Our target was the ribosomal processing cysteine protease Prp from Desulfitibacter, or possibly one domain of it. The site was a helical face and the strand beside it, with a few nearby loop residues.

The target sequence was: MVIVKIIFKDKDNKEIVGFQIEGHAHFSQKGQDIVCSAVSVLAQTTIIGLGKYLCESSFNYSIKDGYLDCKLQNKLTSDENKAAQILLTTMYLGIQSIEESYASHVRILKEV

We started from this 112-residue nanobody: EVQLVESGGGLVQAGGSLRLSCVASGITIPNGARAWYRQPPGNERDWVATILAKHKQYADSVKGRFTVSRDNAKNTLYLQMNSLEPEDTATYYCWDMFGAIWGQGTLVTVSS

Predicted complex (target, then binder):
């Protein structure tokens, strides 16, 4: 099972400031490989997008086996924050769509 | 299905250089996350470097000496290792996030 933690700025669950993805899906199972690959594509593409529109000092990430972490830094410009919210919210909506169909493989947790 | 094959390992004297290659076959994300890990004899596998798009991250122990790069046209990941030390002796493994898969490893031995 893959656990996706979405980290919000405040309790209103509107502004995303980071995310974490944990878990080993054993990719020896065909159905599980596809679901984990879909979550992985969304996460990697989001981080690539953040790197395009944000300065390197505006966010950090770590990608290791079984663990992915990404967090916005403090004091983004208004333009950087708009881009980050579009990218992060789009990723979140994509992962929600996967969770709705594959709840035994993906679970979303919301944190502040 | 992703498959990874490392090559370029061997015996080198301290202070020397080696370049490792990792050729990927199957369906990959060209700008997706790939990494080098190493497993010293009798020890656990340690993270060495990660590349995502053009962004690169390194373990503190290799910063300034190792450079990760890739050639998307050849679907090949590289690790340029300079100023090698006996402590760099390990089996080096390539890892792909999308496939969540490891290569078989290539042995690097650094003699004093």
């Amino acid at each position: 099972m893959v656990i996706v933690k979405i980290i919000f700025k405040d309790k209103d669950n509107k502004e995303i400031v980071g995310f974490q993805i944990e878990g080993h899906a054993h990719f020896s199972q065909k159905g599980q490989d596809i679901v984990c690959s879909a979550v992985s594509v969304l996460a990697q593409t989001t981080i690539i997008g953040l790197g395009k529109y944000l300065c390197e000092s505006s966010f950090n990430y770590s990608i290791k086996d079984g663990y992915l972490d990404c967090k916005l830094q403090n004091k983004l410009t208004s333009d950087e924050n708009k881009a980050a919210q579009i990218l992060l919210t789009t990723m979140y909506l994509g992962i929600q769509s996967i969770e709705e169909s594959y709840a035994s493989h993906v679970r979303i947790l919301k944190e502040v | 299905e992703v498959q990874l094959v490392e090559s370029g390992g061997g015996l080198v004297q301290a202070g020397g250089s080696l370049r490792l290659s990792c050729v990927a076959s199957g369906i990959t994300i060209p700008n997706g996350a790939r990494a080098w890990y190493r497993q010293p004899p009798g020890n656990e596998r340690d993270w060495v470097a990660t590349i995502l798009a053009k962004h690169k991250q390194y373990a503190d122990s290799v910063k300034g000496r190792f450079t990760v790069s890739r050639d998307n046209a050849k679907n090949t990941l590289y690790l340029q290792m300079n100023s090698l030390e006996p402590e760099d002796t390990a089996t080096y493994y390539c890892w792909d996030m999308f496939g969540a898969i490891w290569g078989q490893g290539t042995l690097v031995t650094v003699s004093s």

Numbering runs sequentially along each chain, without an antibody scheme. Every structure and outcome here was computed, and none was measured.

At the start, the nanobody's CDR1 and CDR3 met the target helix bearing S37, V41 and Q44. CDR2 lay against target I47, I48, Y61 and I63, while framework residues reached K64 and D65. A script chose the mutations, each time altering the best design so far, which we'll call the baseline.

## Design 1: N31S and F98M

Binder N31, in CDR1, grazed target I48. F98, in CDR3, packed against target S37 and V41, its backbone hydrogen-bonded to S37. With serine and methionine in their places, the design was about level by the score, and the baseline stayed. S31 still grazed I48, and M98 kept the hydrogen bond but lost the packing. Perhaps the aromatic ring was dispensable.

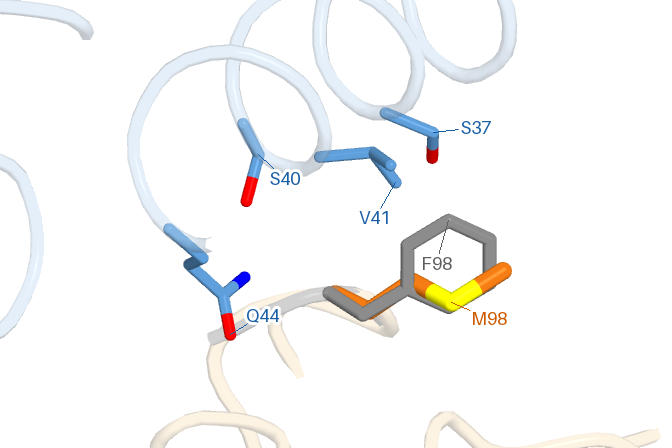
F98M beside target S37, S40, V41 and Q44, with the old side chain gray, the new one orange and target residues blue. Dashes in these pictures mark polar contacts in a single prediction; the description keeps to bonds found in a majority of the models.

## Design 2: T50S and G99R

In CDR2, T50 hydrogen-bonded to the backbone of target I63, while CDR3's G99 just brushed target F27. This pair proved inferior by the score. No reliable binding arrangement emerged, so we can only speculate: serine keeps the hydroxyl but is less constrained than threonine, and arginine adds bulk and charge.

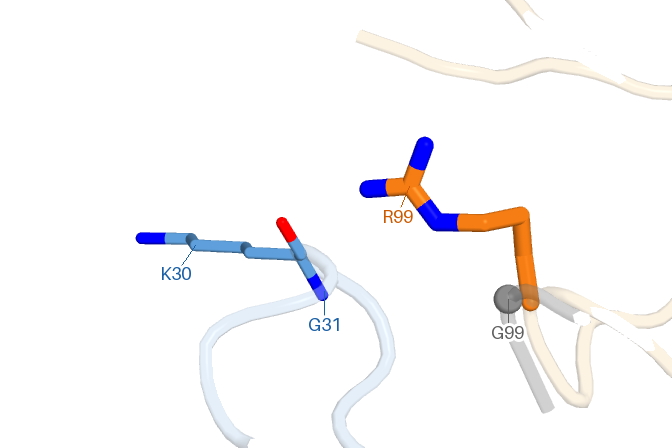
G99R with target K30 and G31.

## Design 3: N31G and W95I

Here the light touch of binder N31 on target I48 was varied along with CDR3's W95, which lay across target I63, K64 and D65 and hydrogen-bonded to D65. By the score, the result was inferior. Its placement was uncertain. Isoleucine lacks tryptophan's broad ring and NH donor, a plausible cost, though the glycine may also have mattered.

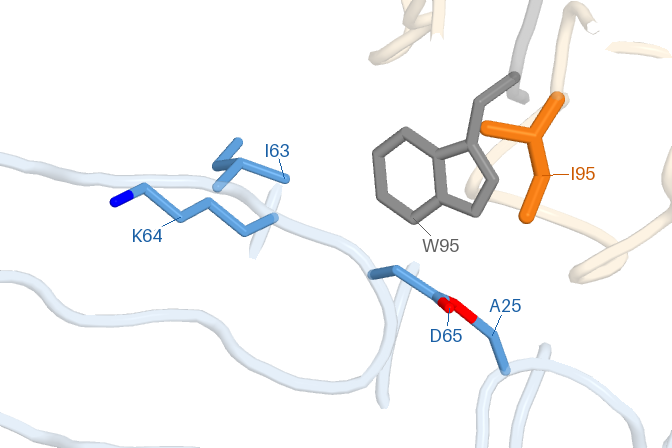
W95I with target A25, I63, K64 and D65.

## Design 4: A33F and A100S

CDR1's A33 packed against target I63 and made a backbone hydrogen bond to Q44. CDR3's A100 only skimmed target F27. The design was inferior by the score, and the nanobody could not be placed with confidence. A phenyl ring may have been too large for the alanine's spot, but the two mutations cannot be separated.

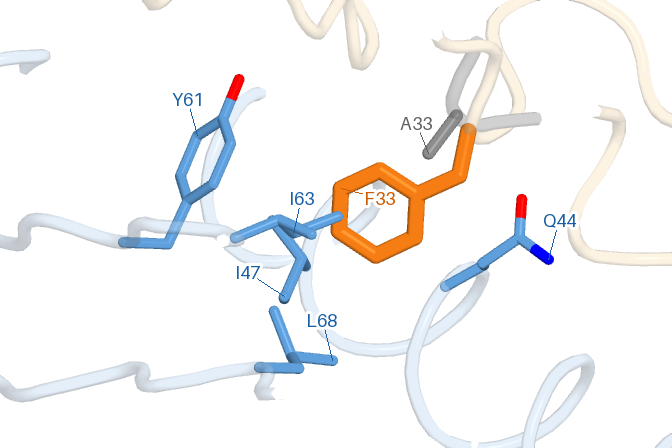
A33F among target Q44, I47, Y61, I63 and L68.

## Design 5: A33G and A100V

The same two alanines, one against target Q44 and I63 and the other near F27, became glycine and valine. This design was far inferior by the score. Again there was no trustworthy complex. Glycine removes the methyl group and loosens the backbone, either of which might have unsettled position 33, though valine's part is unknown.

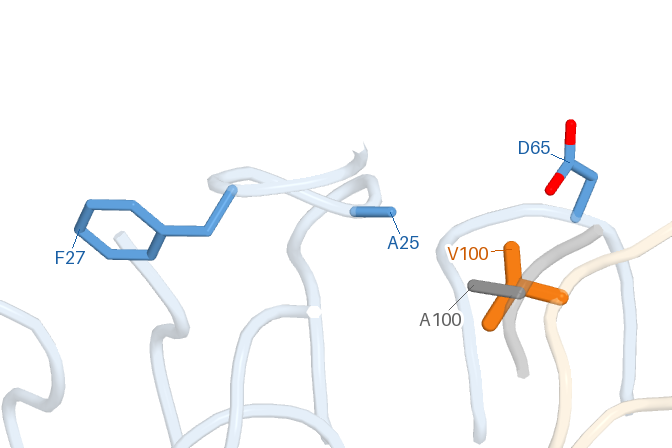
A100V with target A25, F27 and D65.

## Design 6: T50A and A53G

Both mutations trimmed CDR2, where T50 bonded to the backbone of target I63 and A53 rested on I48. The score rated the pair inferior. With no dependable structure, we can only suspect the loss of a hydroxyl, a small hydrophobic contact, or both.

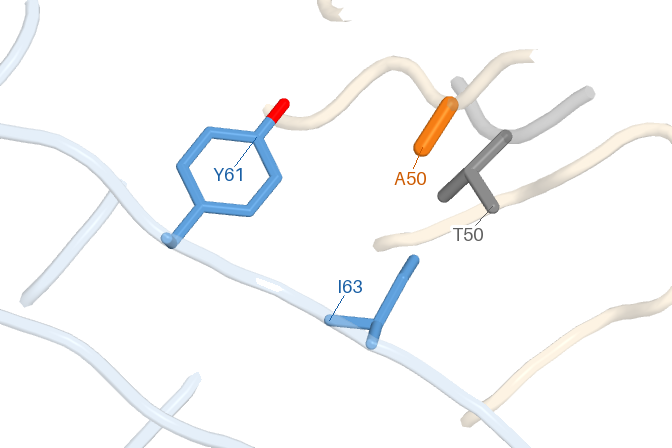
T50A beside target Y61 and I63.

## Design 7: L52I and Q57K

Still in CDR2, L52 packed against target I47, I48 and Y61. Q57 leaned on Y61 and hydrogen-bonded to its backbone. This design was superior by the score and became the baseline. I52 kept leucine's partners and added target Q44 and I63, while K57 kept both Y61 interactions and added a hydrogen bond to N60. Isoleucine's branching may have suited this hydrophobic patch, and lysine's reach the polar edge; either could explain the gain.

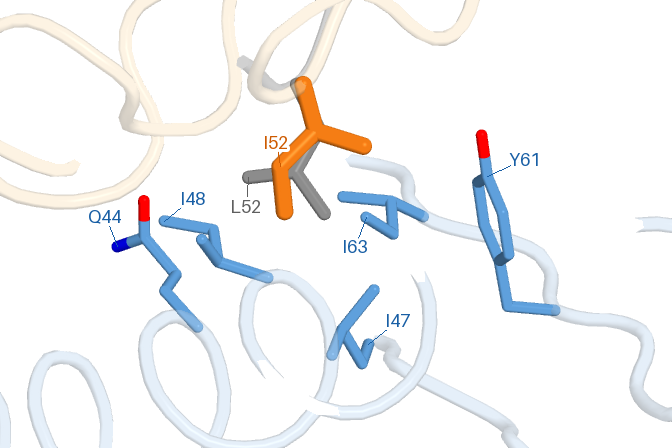
L52I among target Q44, I47, I48, Y61 and I63.

## Design 8: G32L and A100E

In the new baseline, CDR1's G32 had faint contact with target Q44 and I48, and A100 with target H24. Leucine and glutamate gave a design superior by the score, and both were carried forward. L32 packed against Q44, whereas E100 merely brushed target C36. Binder M97 gained contact with I63, although I29 left V41 and W95 lost its hydrogen bond to D65. Leucine plausibly filled space that glycine had left empty, but it was not tested alone.

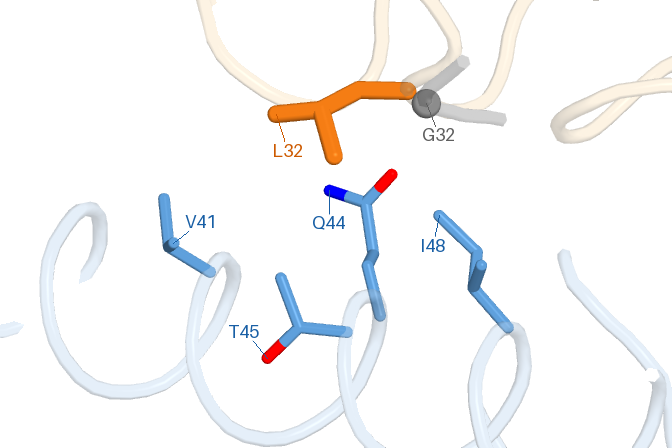
G32L with target V41, Q44, T45 and I48.

## Design 9: L32P and W95S

Binder L32 now sat against target Q44, and W95 still covered I63, K64 and D65. Proline and serine left the design far inferior by the score, with no credible placement. Proline restricts the backbone and serine gives up a large packing surface, so both were possible causes.

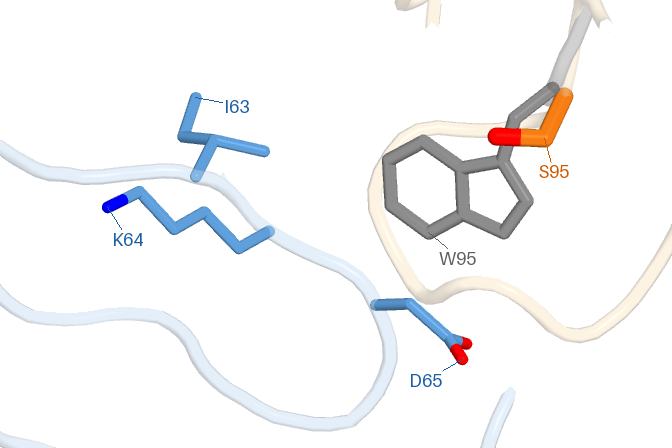
W95S, with the variant laid onto the earlier design's pose, beside target I63, K64 and D65.

## Design 10: L32A and K57R

These mutations shortened L32, against target Q44, and altered K57, which bonded to target N60 and the Y61 backbone. By the score, the variant was far inferior. Its position on the target was unresolved. Alanine may have been too short to pack as leucine did, and arginine, though still positive, has a broader tip than lysine.

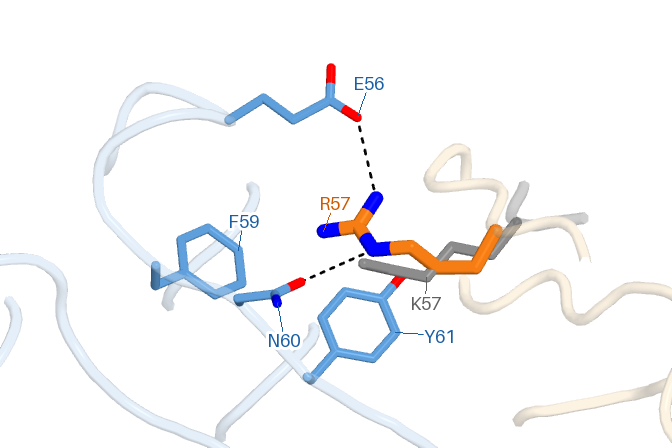
K57R with target E56, F59, N60 and Y61.

## Design 11: A33L

This single mutation enlarged the alanine that touched target I63 and bonded through its backbone to Q44. It was inferior by the score. L33 kept both interactions, but other binder residues lost theirs: Y37 its hydrogen bond to the D65 backbone, W47 its packing on K64, and I52 its contact with I63. The extra bulk probably nudged the nanobody away from the strand.

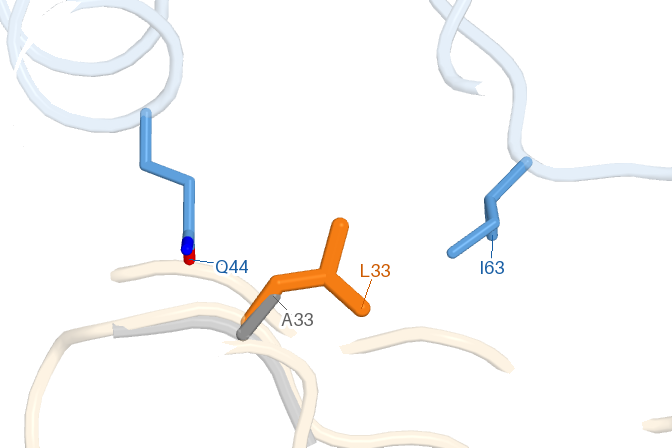
A33L beside target Q44 and I63.

## Design 12: A53G and K57R

Binder A53 rested on target I48, and K57 engaged N60 and Y61. Changing them together gave a design inferior by the score. R57 reproduced lysine's contacts, but G53 hardly reached I48, and framework Y37 and W47 again let go of target D65 and K64. The missing methyl group was one possible cause, though the local contacts did not explain those distant losses.

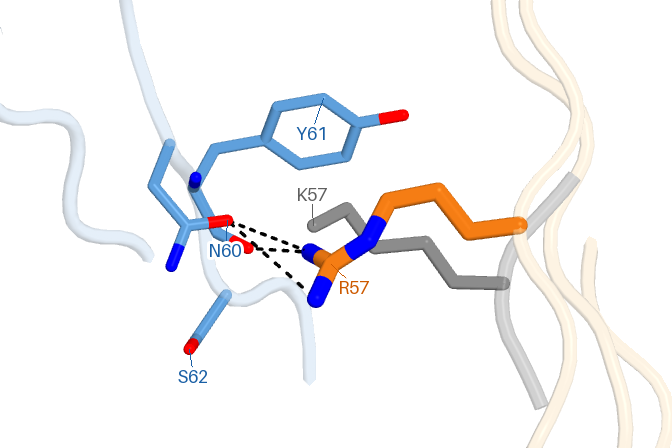
K57R with target N60, Y61 and S62.

## Design 13: L32F and I52N

Binder L32 lay against target Q44, and I52 spanned Q44, I47, I48, Y61 and I63. The score placed this variant far below the baseline. No convincing complex formed in the prediction. A polar amide probably sat poorly among so many hydrophobic side chains, and phenylalanine may have crowded Q44.

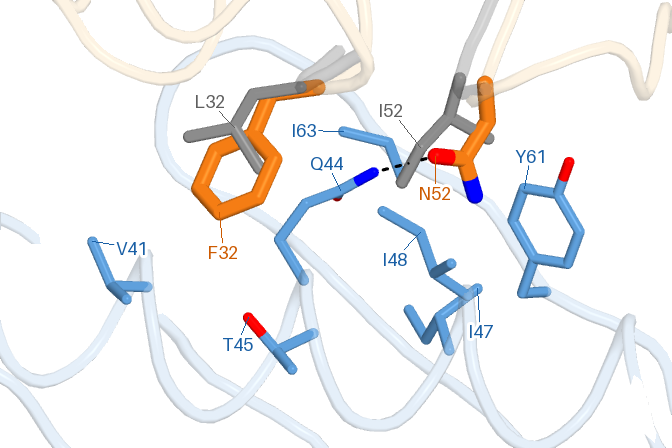
I52N and L32F with target V41, Q44, T45, I47, I48, Y61 and I63.

## Design 14: L32N and A53I

Next came L32, on target Q44, paired with A53, on target I48. This combination was far inferior by the score, and its binding geometry was uncertain. Asparagine is roughly leucine's size but polar, while isoleucine may have overfilled the alanine's space.

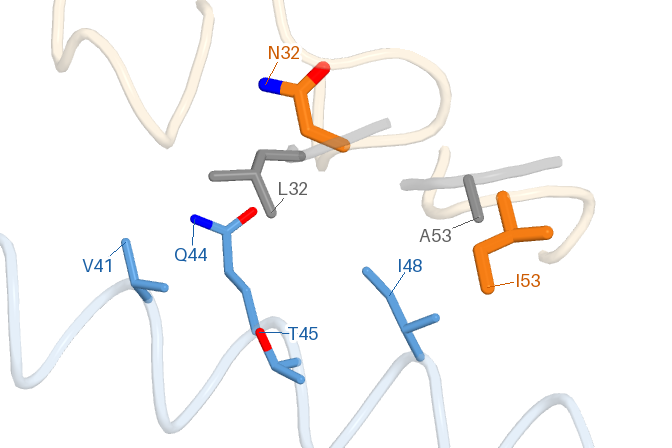
L32N and A53I with target V41, Q44, T45 and I48.

## Design 15: F98L and G99S

Back in CDR3, F98 packed against target S37 and V41, and G99 had no consistent partner. The design came out superior by the score and took over as the baseline. L98 kept the same packing, and S99 found no lasting contact, so the contacts did not explain the gain. A closer fit for leucine or a steadier loop with serine were both possibilities.

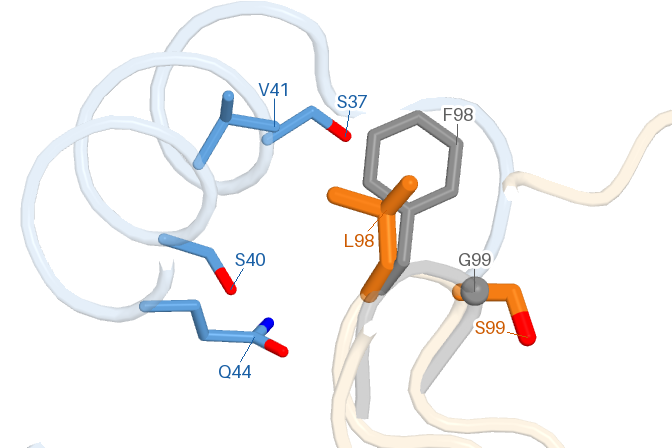
F98L and G99S with target S37, S40, V41 and Q44.

## Design 16: H55L

CDR2's H55 packed against target G51. Leucine here was superior by the score, giving a new baseline. L55 reached target E56 and Y61 as well as G51, although binder K57 lost its bond to the Y61 backbone. The gain belonged to this one mutation, probably because a nonpolar side chain nestled better between the glycine and the tyrosine ring.

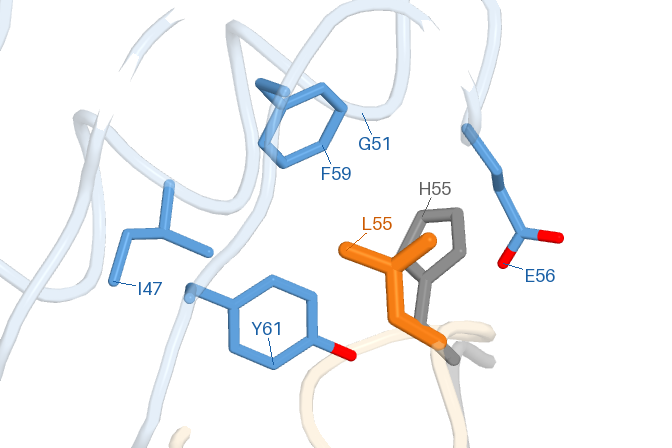
H55L among target I47, G51, E56, F59 and Y61.

## Design 17: L32S and L55H

Binder L32 packed against target Q44, and L55 against G51, E56 and Y61. With serine and histidine, the design was far inferior by the score. S32 only grazed Q44, and H55 only grazed Y61. Binder K57 regained its bond to the Y61 backbone, and M97 and L98 picked up target S40. However, W47 lost K64, T50 lost its bond to I63, and L98 left S37. Giving up both leucines apparently shifted the whole interface.

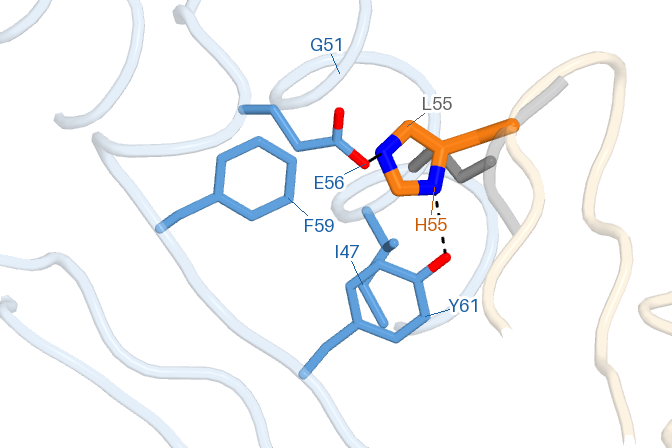
L55H among target I47, G51, E56, F59 and Y61.

## What the predictions favored

Design 16 was the best overall, far superior to the start by the score and with a confidently predicted interface. It carried G32L, L52I, H55L, Q57K, F98L, G99S and A100E.

Its sequence was: EVQLVESGGGLVQAGGSLRLSCVASGITIPNLARAWYRQPPGNERDWVATIIAKLKKYADSVKGRFTVSRDNAKNTLYLQMNSLEPEDTATYYCWDMLSEIWGQGTLVTVSS

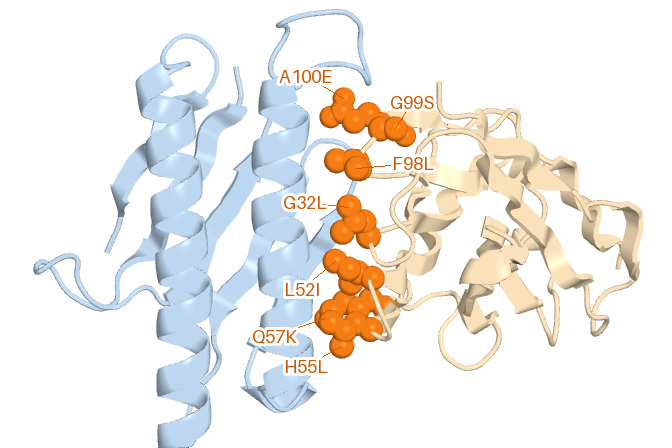
The final complex, with the target pale blue, the binder pale orange and side chains that differ from the start shown as orange spheres.

The predictions favored medium-sized aliphatic side chains along the target's helical face: binder L32 on Q44, I52 on the patch around I47, I48 and Y61, L55 by G51, and L98 on S37 and V41. Of these, only L55 was introduced alone. Alanine seemed the right size at binder positions 33 and 53.

Along the strand, the favored design combined packing with hydrogen bonds. Binder T50 and Y37 bonded to the backbones of target I63 and D65, and K57 bonded to N60. Its W47, W95, M97 and W102 together covered target I63 to D65, and E100 bonded to target H24.

The predictions argued most directly against extra bulk at binder position 33 and histidine at 55. With less certainty, since the mutations came in pairs, they disfavored glycine at 33 or 53, polar residues at 32 or 52, arginine at 57, and shrinking T50 or W95.